The target is DinB, a damage-inducible protein from Bacillales, shown here as a sequence that may cover just one domain.

Target sequence: MNKKTGPDQNGGMLMSSQVIQLYEYHVWANKTVFEHLRKLPEEVWNKEITSVFPSVCQLMSHIYAMDTMWLSVMRERPFNEARELLMRLLEESKTESLEGVEKRFIETENKYRDFLNTCDFEKTIPLAHPVYGSVSTPLSGLVQHVVNHGTYHRGNLTAMLHQLGHSGVPTDYVFYLYTV

Starting minibinder, 94 residues: GITRRGNIVELEFDTLQEARDFQEFVRKFAKEHRLDDGRPMVKSTRIIPRRGPDGKIKYVLQITFNQDLDKFSEKEEFTLKDLLFFYLMRGRGM

Predicted structure:
């Protein structure tokens, strides 16, 4: 009853396994970022710059908080509750240490794993936009979105680290493939 | 920044183009949203250049609603919070 994924008699990878692998890429990519950030001078985390986010802390807090908000949406919580959760998480995490924010990532990742192991990836999730109206997507499409959003912002992180006089770290999907 | 007073919300932008882009978003928003009494939720918008304390120009999108904000129903307040959420997330993805 609890297991809905894995190889069948045909030996192929089920779509659910592919979605879980995509999310595990996201986890690996974020872990790789935190490993890199720990090597940088301590002041980098909160240094204010003029960019899409005013600090590395606030960029990483944004990724964490959005991931957590989307999990609430995947669990079919009302969007206003998910939005208010997001705003609270942003406020709480924007003043936390690198270690504090990394801990928050890990906690959310554990909740994702628990949820993704038991969910129906084909379940249709409605999304409402105040201008564009309503669309629906399978739950797997929201997982894809979370991974894409994280990848988008890790590109922003590289640009921000360059402004601060530091290199980024590669987190392209192909590098994840060498770890599996 | 965000300011709410009476029936007006003011949204601050660093550049005129950012204010114009969000004004267009609000124009589309206005087509889709009405007050509970059937009037359009948004009455008008305008962009006001304003000199900040640092001497630099900021651009304020002033959104005038057809009802005082403190009189919004729960549904109308939810819709306003959606608009403000998109303002806060502008250029940052979600």
């Amino acid at each position: 009853m609890n297991k809905k994924t894995g190889p069948d008699q045909n030996g192929g990878m089920l779509m659910s396994s592919q979605v879980i692998q995509l999310y595990e890429y996201h986890v690996w990519a974020n872990k790789t970022v935190f490993e890199h950030l720990r090597k940088l001078p301590e002041e980098v985390w909160n240094k204010e710059i003029t960019s899409v986010f005013p600090s590395v802390c606030q960029l990483m807090s944004h990724i964490y908080a959005m991931d957590t908000m989307w999990l609430s949406v995947m669990r079919e919580r009302p969007f206003n509750e998910a939005r208010e959760l997001l705003m609270r998480l942003l406020e709480e995490s924007k003043t936390e240490s690198l270690e504090g924010v990394e801990k928050r990532f890990i906690e959310t990742e554990n909740k994702y794993r628990d949820f993704l192991n038991t969910c129906d990836f084909e379940k249709t999730i409605p999304l409402a936009h105040p201008v564009y109206g309503s669309v629906s997507t399978p739950l797997s499409g929201l997982v894809q979105h979370v991974v894409n959003h994280g990848t988008y912002h890790r590109g922003n992180l590289t640009a921000m680290l360059h402004q601060l006089g530091h290199s980024g770290v590669p987190t392209d999907y192909v590098f994840y493939l060498y770890t599996v | 920044g965000i300011t709410r007073r009476g029936n007006i919300v003011e949204l601050e932008f660093d550049t005129l183009q950012e204010a114009r882009d969000f004004q267009e978003f609000v124009r589309k928003f206005a087509k889709e949203h009405r007050l509970d009494d059937g009037r359009p939720m948004v009455k008008s918008t305008r962009i006001i250049p304003r000199r900040g304390p640092d001497g630099k120009i900021k651009y304020v999108l002033q959104i005038t609603f057809n009802q005082d904000l403190d009189k919004f129903s729960e549904k109308e307040e939810f819709t306003l919070k959606d608009l403000l959420f998109f303002y806060l997330m502008r250029g940052r993805g979600m």

The site on DinB combines helices and loops. A helical stretch presents F79, N80, R83, L86 and M87, and a loop runs through H129, P130, V131, Y132 and G133. Further helical residues, including H62, M66, W70, H145 and H153, contribute along with the loop holding V52 and F53. Below, DinB residues are always marked as the target's, and all others belong to the binder.

Every structure and every effect on binding described here comes from computation, and none from experiment. Each candidate is built on the running best, initially the starting design, and compared with it.

F25, in the binder's first helix, rests against target H129 and V131, while D82, in the second helix, forms a salt bridge with target R83. How does F25V/D82R fare?

Result: The candidate ranks worse and is dropped. Neither new side chain can be placed reliably. Arginine may be repelled by target R83, but the effects of the two replacements cannot be separated.

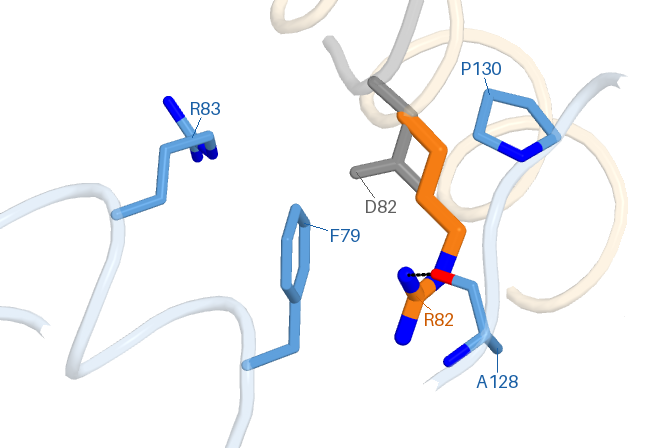
D82R is shown with the old side chain in gray, the new one in orange, and target F79, R83, A128 and P130 in blue. Here and below, any dashes link polar atoms that lie close in one sampled model; the text goes by what most predictions agree on, which may be fewer bonds.

E32, in the first helix, only grazes target P130 and V131. What does E32R do?

Result: Predicted binding is improved, and E32R is carried forward. R32 lies against target V131 and hydrogen-bonds to its backbone. Arginine can donate a hydrogen bond to a backbone carbonyl, as glutamate cannot, which probably explains the gain.

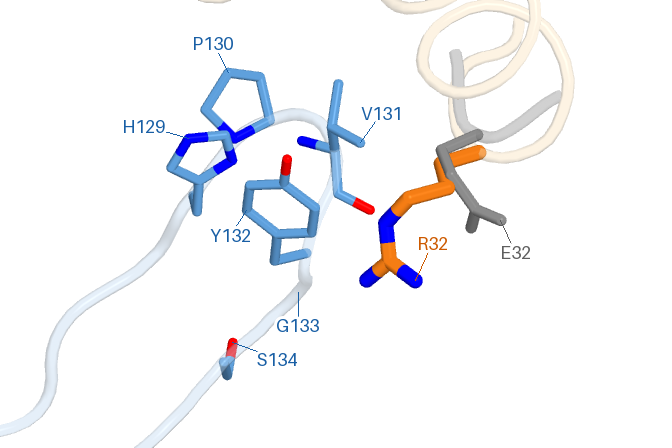
E32R is shown beside the target segment from H129 to S134.

F25 contacts target H129 and V131, and F86, in the second helix, contacts target H129 and P130. What follows from F25D/F86Y?

Result: There is a large predicted gain, and both replacements join the running best. D25 touches only target V131. Y86 sits against target H129, V131 and Y132 and hydrogen-bonds to the last of these. R32 adds a bond to the backbone of target Y132 and shifts its packing from target V131 to G133, while H33 stops packing against target P130. The added polar contacts may secure the target loop, though neither replacement can be credited alone.

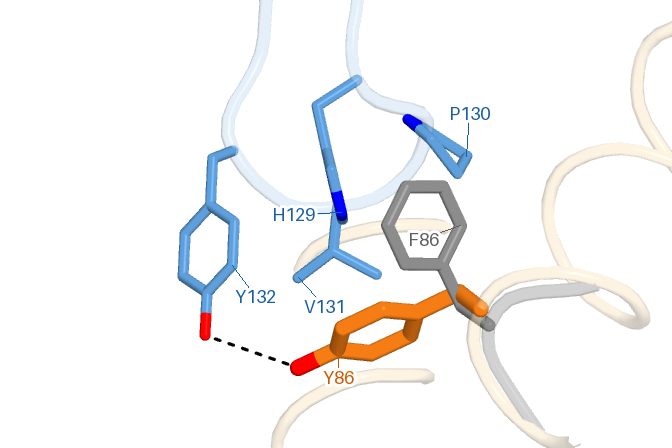
F86Y is shown with target H129, P130, V131 and Y132.

Y86 now lies against target H129, V131 and Y132, with a hydrogen bond to that tyrosine. How does Y86Q compare?

Result: Predicted binding is reduced, so Y86 stays. Glutamine hydrogen-bonds to target H129 and touches target P130, but no longer reaches target V131 or Y132. M89 also loses contact with target M66. Hydrogen bonding alone seems a poor substitute for the reach and broad face of an aromatic ring.

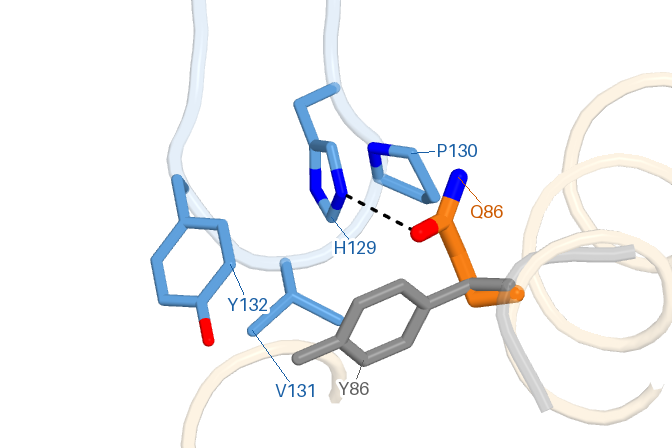
Y86Q appears beside target H129, P130, V131 and Y132.

R32 bonds to the backbone of target V131 and Y132 and touches target G133. R92, in the binder's tail loop, bonds to the backbone of target V52, leans on target F53, and uses its own backbone to bond to target H62 and H153. What is the effect of R32L/R92T?

Result: Predicted binding is essentially unchanged, and the running best keeps both arginines. L32 simply rests on target V131, while T92 retains the contacts with target F53 and H153. F78 gains contact with target R83, and M89 loses target M66. Nonpolar packing may offset the lost hydrogen bonds, but the contacts do not settle this.

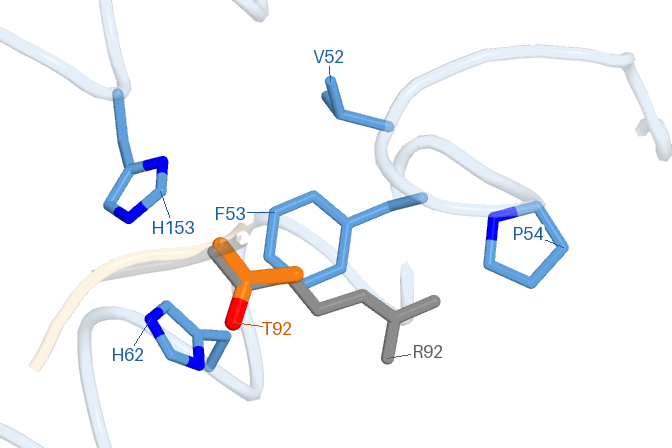
R92T is drawn with target V52, F53, P54, H62 and H153.

F29, in the first helix, covers target P130, and F85, in the second, meets target R83, L86 and M87. Where does F29W/F85W rank?

Result: It ranks far worse and is discarded. W29 still touches target P130, but W85 loses target M87. R32 lets go of target Y132 and G133, and H33 loses its hydrogen bond to the backbone of target P130. The bulkier rings probably disturb the fit, although either could be responsible.

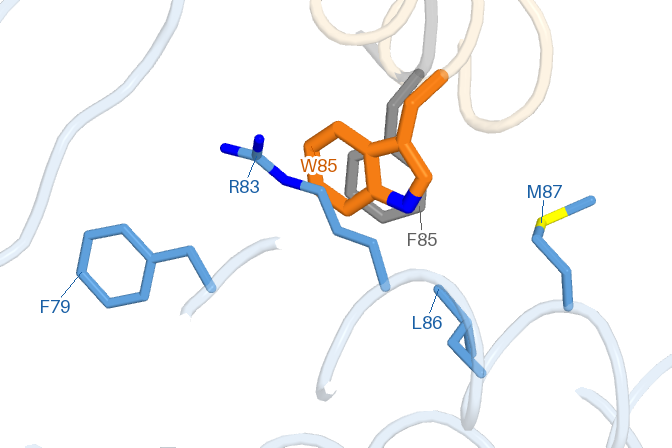
F85W is shown among target F79, R83, L86 and M87.

N7 sits in a loop with no lasting target contact, whereas R92 engages target V52, F53, H62 and H153. What happens with N7D/R92K?

Result: The candidate ranks about the same and is not adopted. D7 likewise makes no stable contact. K92 loses the bond to target V52 but preserves the rest, suggesting that this bond matters little.

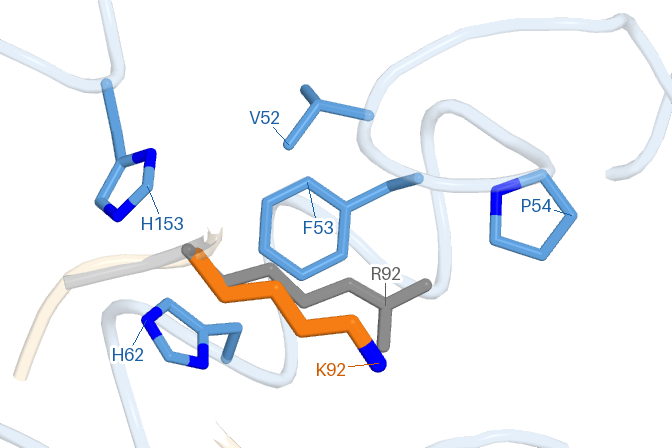
R92K is shown with target V52, F53, P54, H62 and H153.

D82 pairs with target R83 and also touches target P130. How does D82K affect the design?

Result: This is a poorer predicted binder, so D82 remains. Lysine lies against target F79 and P130 without the salt bridge. F78 picks up target F79, and K81 ends up near the like charge of target R83. Trading attraction for repulsion is the likely cost.

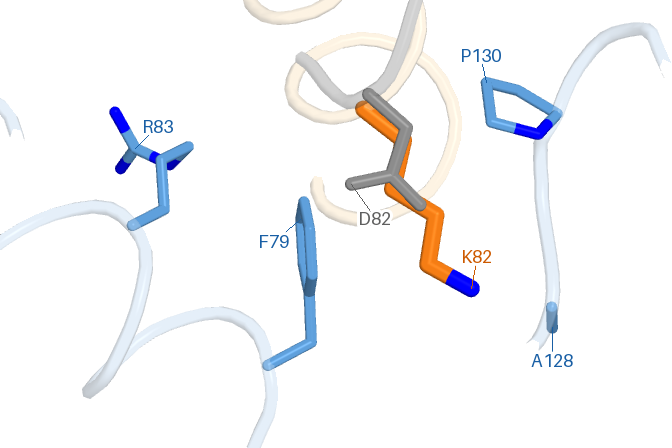
D82K appears with target F79, R83, A128 and P130.

K81, in the second helix, makes only glancing contact with target R83. What does K81A change?

Result: Predicted binding holds about level, and K81 is retained. Alanine also just brushes target R83, so the lysine side chain appears to contribute little.

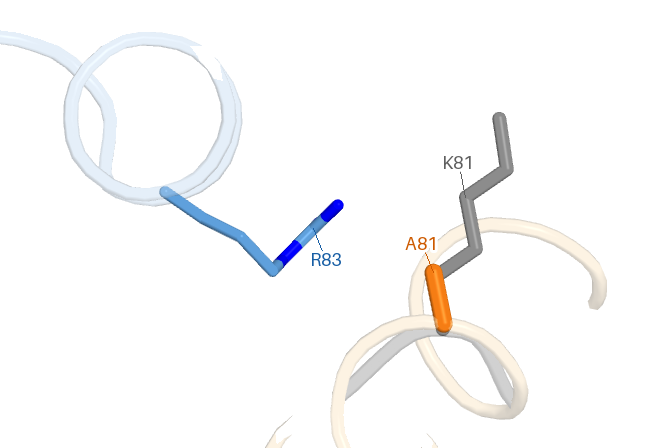
K81A is drawn next to target R83.

With D82 still bridging to target R83 and resting on target P130, how does D82Y fare?

Result: The predicted loss is large, and the running best stands. Tyrosine contacts target F79, R83, H129 and P130 and bonds to the backbone of target A128, while M89 loses target M66. The wider contact apparently cannot repay the missing salt bridge, and the ring may crowd the site.

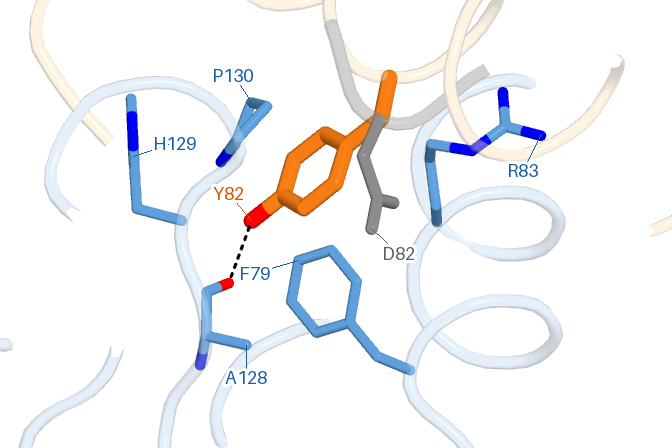
D82Y is shown among target F79, R83, A128, H129 and P130.

F78, in the second helix, leans on target N80. What comes of F78N?

Result: The candidate ranks better and becomes the running best. Asparagine keeps the contact with target N80 and hydrogen-bonds to target R83, against which K81 now settles. A small amide plausibly suits these polar neighbours better than a phenyl ring does.

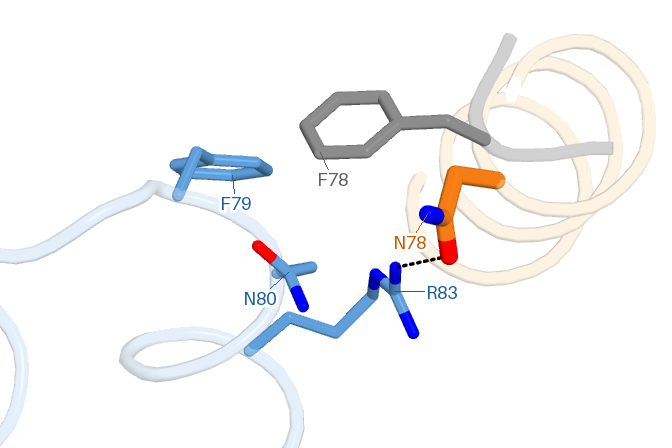
F78N appears beside target F79, N80 and R83.

The ring of F29 lies on target P130. How does F29I compare?

Result: Predicted binding is greatly reduced, and F29 is kept. Isoleucine touches target P130 and V131, yet R32 loses target Y132 and G133, and H33 loses its bond to the backbone of target P130. The same losses accompany F29W/F85W, which suggests that phenylalanine has the shape needed to align its neighbours with the target loop.

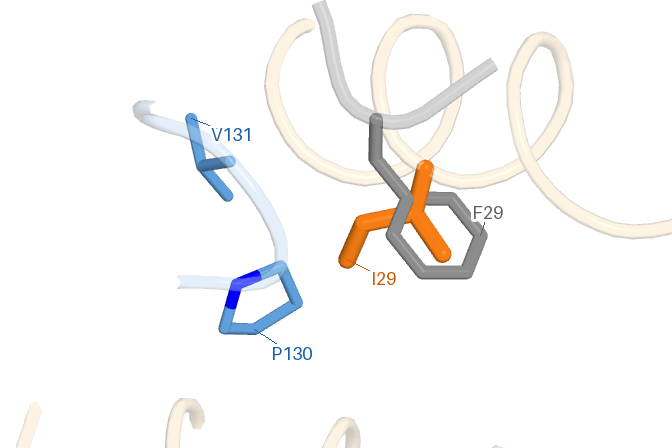
F29I is shown with target P130 and V131.

R92 meets target V52 and F53 through its side chain, and target H62 and H153 through its backbone. What does R92I do?

Result: There is no clear predicted gain or loss, so R92 stays. Isoleucine nestles against target V52 and F53 and keeps the backbone bond to target H153, though the bonds to target V52 and H62 disappear. Every side chain tried here maintains contact with target F53 and H153, which may be all this position needs.

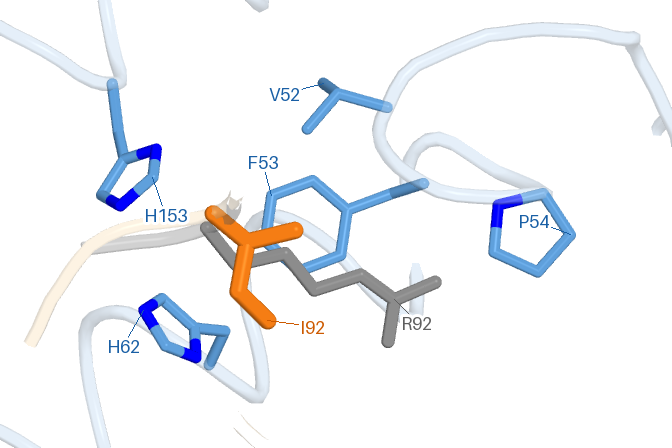
R92I is drawn with target V52, F53, P54, H62 and H153.

M94, at the binder's C-terminus, touches target M66, and its backbone hydrogen-bonds to target W70 and H145. Where does M94Y rank?

Result: It ranks about level with the running best and is not carried forward. Tyrosine preserves those contacts and adds packing and a hydrogen bond with target H129. The contacts do not explain why these additions bring no benefit.

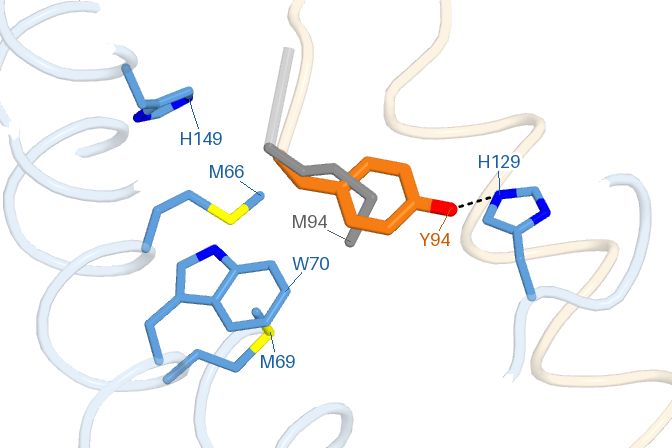
M94Y is shown among target M66, M69, W70, H129 and H149.

L88, in the second helix, scarcely reaches target M87, while R92 engages target V52, F53, H62 and H153. What is the effect of L88E/R92K?

Result: Predicted binding is about unchanged, and neither replacement is kept. E88 remains at the fringe of target M87, and K92 again gives up only the bond to target V52. Position 88 is probably peripheral enough to accept a charge.

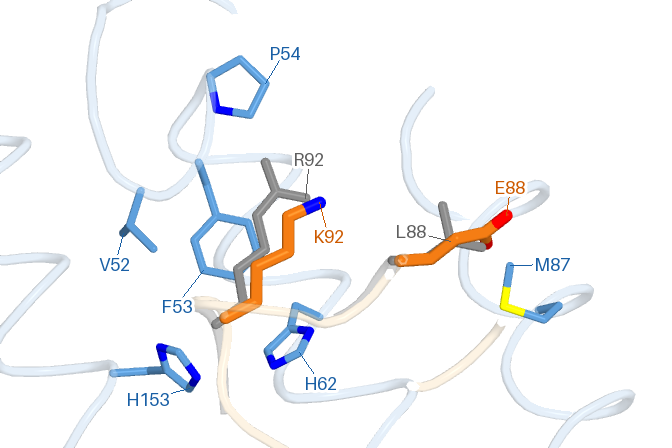
L88E/R92K appears with target V52, F53, P54, H62, M87 and H153.

D82 now fits against target F79 and P130 while holding its salt bridge to target R83. What follows from D82W?

Result: The candidate is a much poorer predicted binder and is set aside. Tryptophan contacts target F79, R83 and P130 and hydrogen-bonds to target N80, but the salt bridge is gone and F85 loses target F79. As with tyrosine, added bulk seems to compound the loss of negative charge.

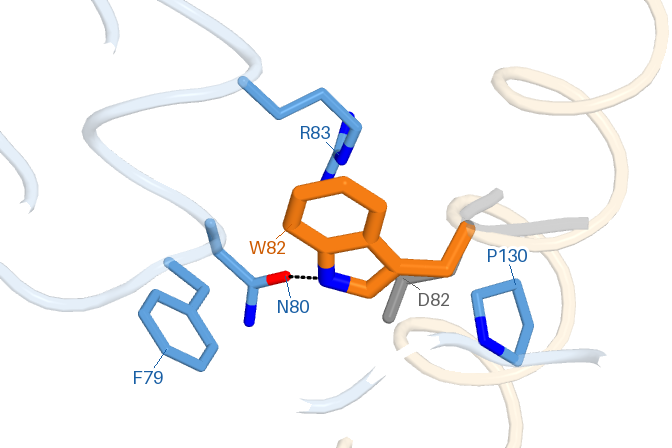
D82W is shown with target F79, N80, R83 and P130.

In the running best, K81 lies against target R83. How does K81L fare?

Result: The ranking hardly moves, and K81 stays. Leucine makes the same contact with target R83. Together with K81A, this suggests that a positive charge is dispensable here.

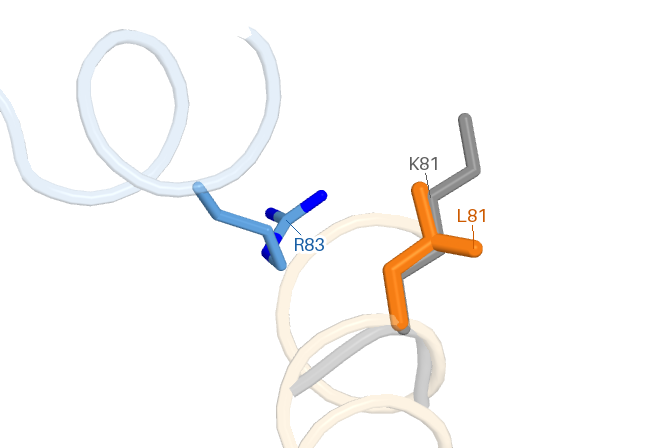
K81L is drawn beside target R83.

The best design overall carries F25D/E32R/F78N/F86Y. It ranks far better than the start, and its interface is predicted with confidence.

Final sequence: GITRRGNIVELEFDTLQEARDFQEDVRKFAKRHRLDDGRPMVKSTRIIPRRGPDGKIKYVLQITFNQDLDKFSEKEENTLKDLLFYYLMRGRGM

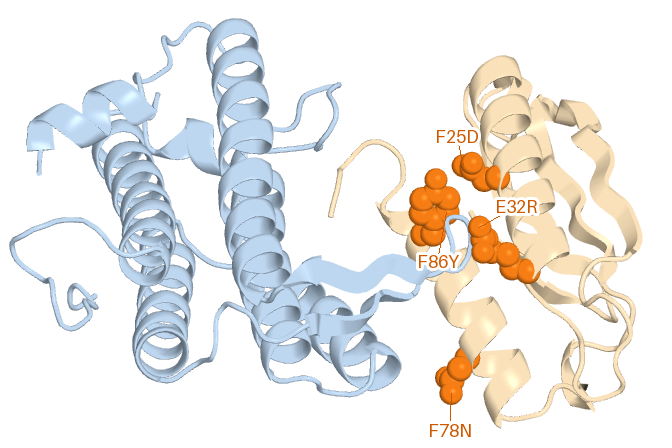
The whole final complex is shown with the target in pale blue, the binder in pale orange, and the side chains of F25D/E32R/F78N/F86Y as orange spheres.

The predictions favor a binder that holds both the target loop from H129 to G133 and the helical surface around target R83. At the loop, they favor phenylalanine at position 29 over target P130, with H33 bonding to the target backbone, and tyrosine at 86 reaching target Y132. The gain with Y86 is seen only together with D25. Arginine is preferred to glutamate at 32, although leucine is tolerated alongside T92.

Around target R83, the predictions favor a small, negatively charged aspartate at 82 and a hydrogen-bonding asparagine at 78, with F85 covering the nonpolar side chains of target F79, L86 and M87. The tail bonds to target histidines and target W70 through its backbone, which may explain its tolerance of different side chains at 92 and 94. Positions 81 and 88 also accept the replacements tried.

The changes to avoid, by these predictions, are a positive charge or a large ring at 82, isoleucine at 29, glutamine at 86, and tryptophans at 29 and 85 together. Extra contacts count for little when they come at the expense of the salt bridge or the hold on the target loop.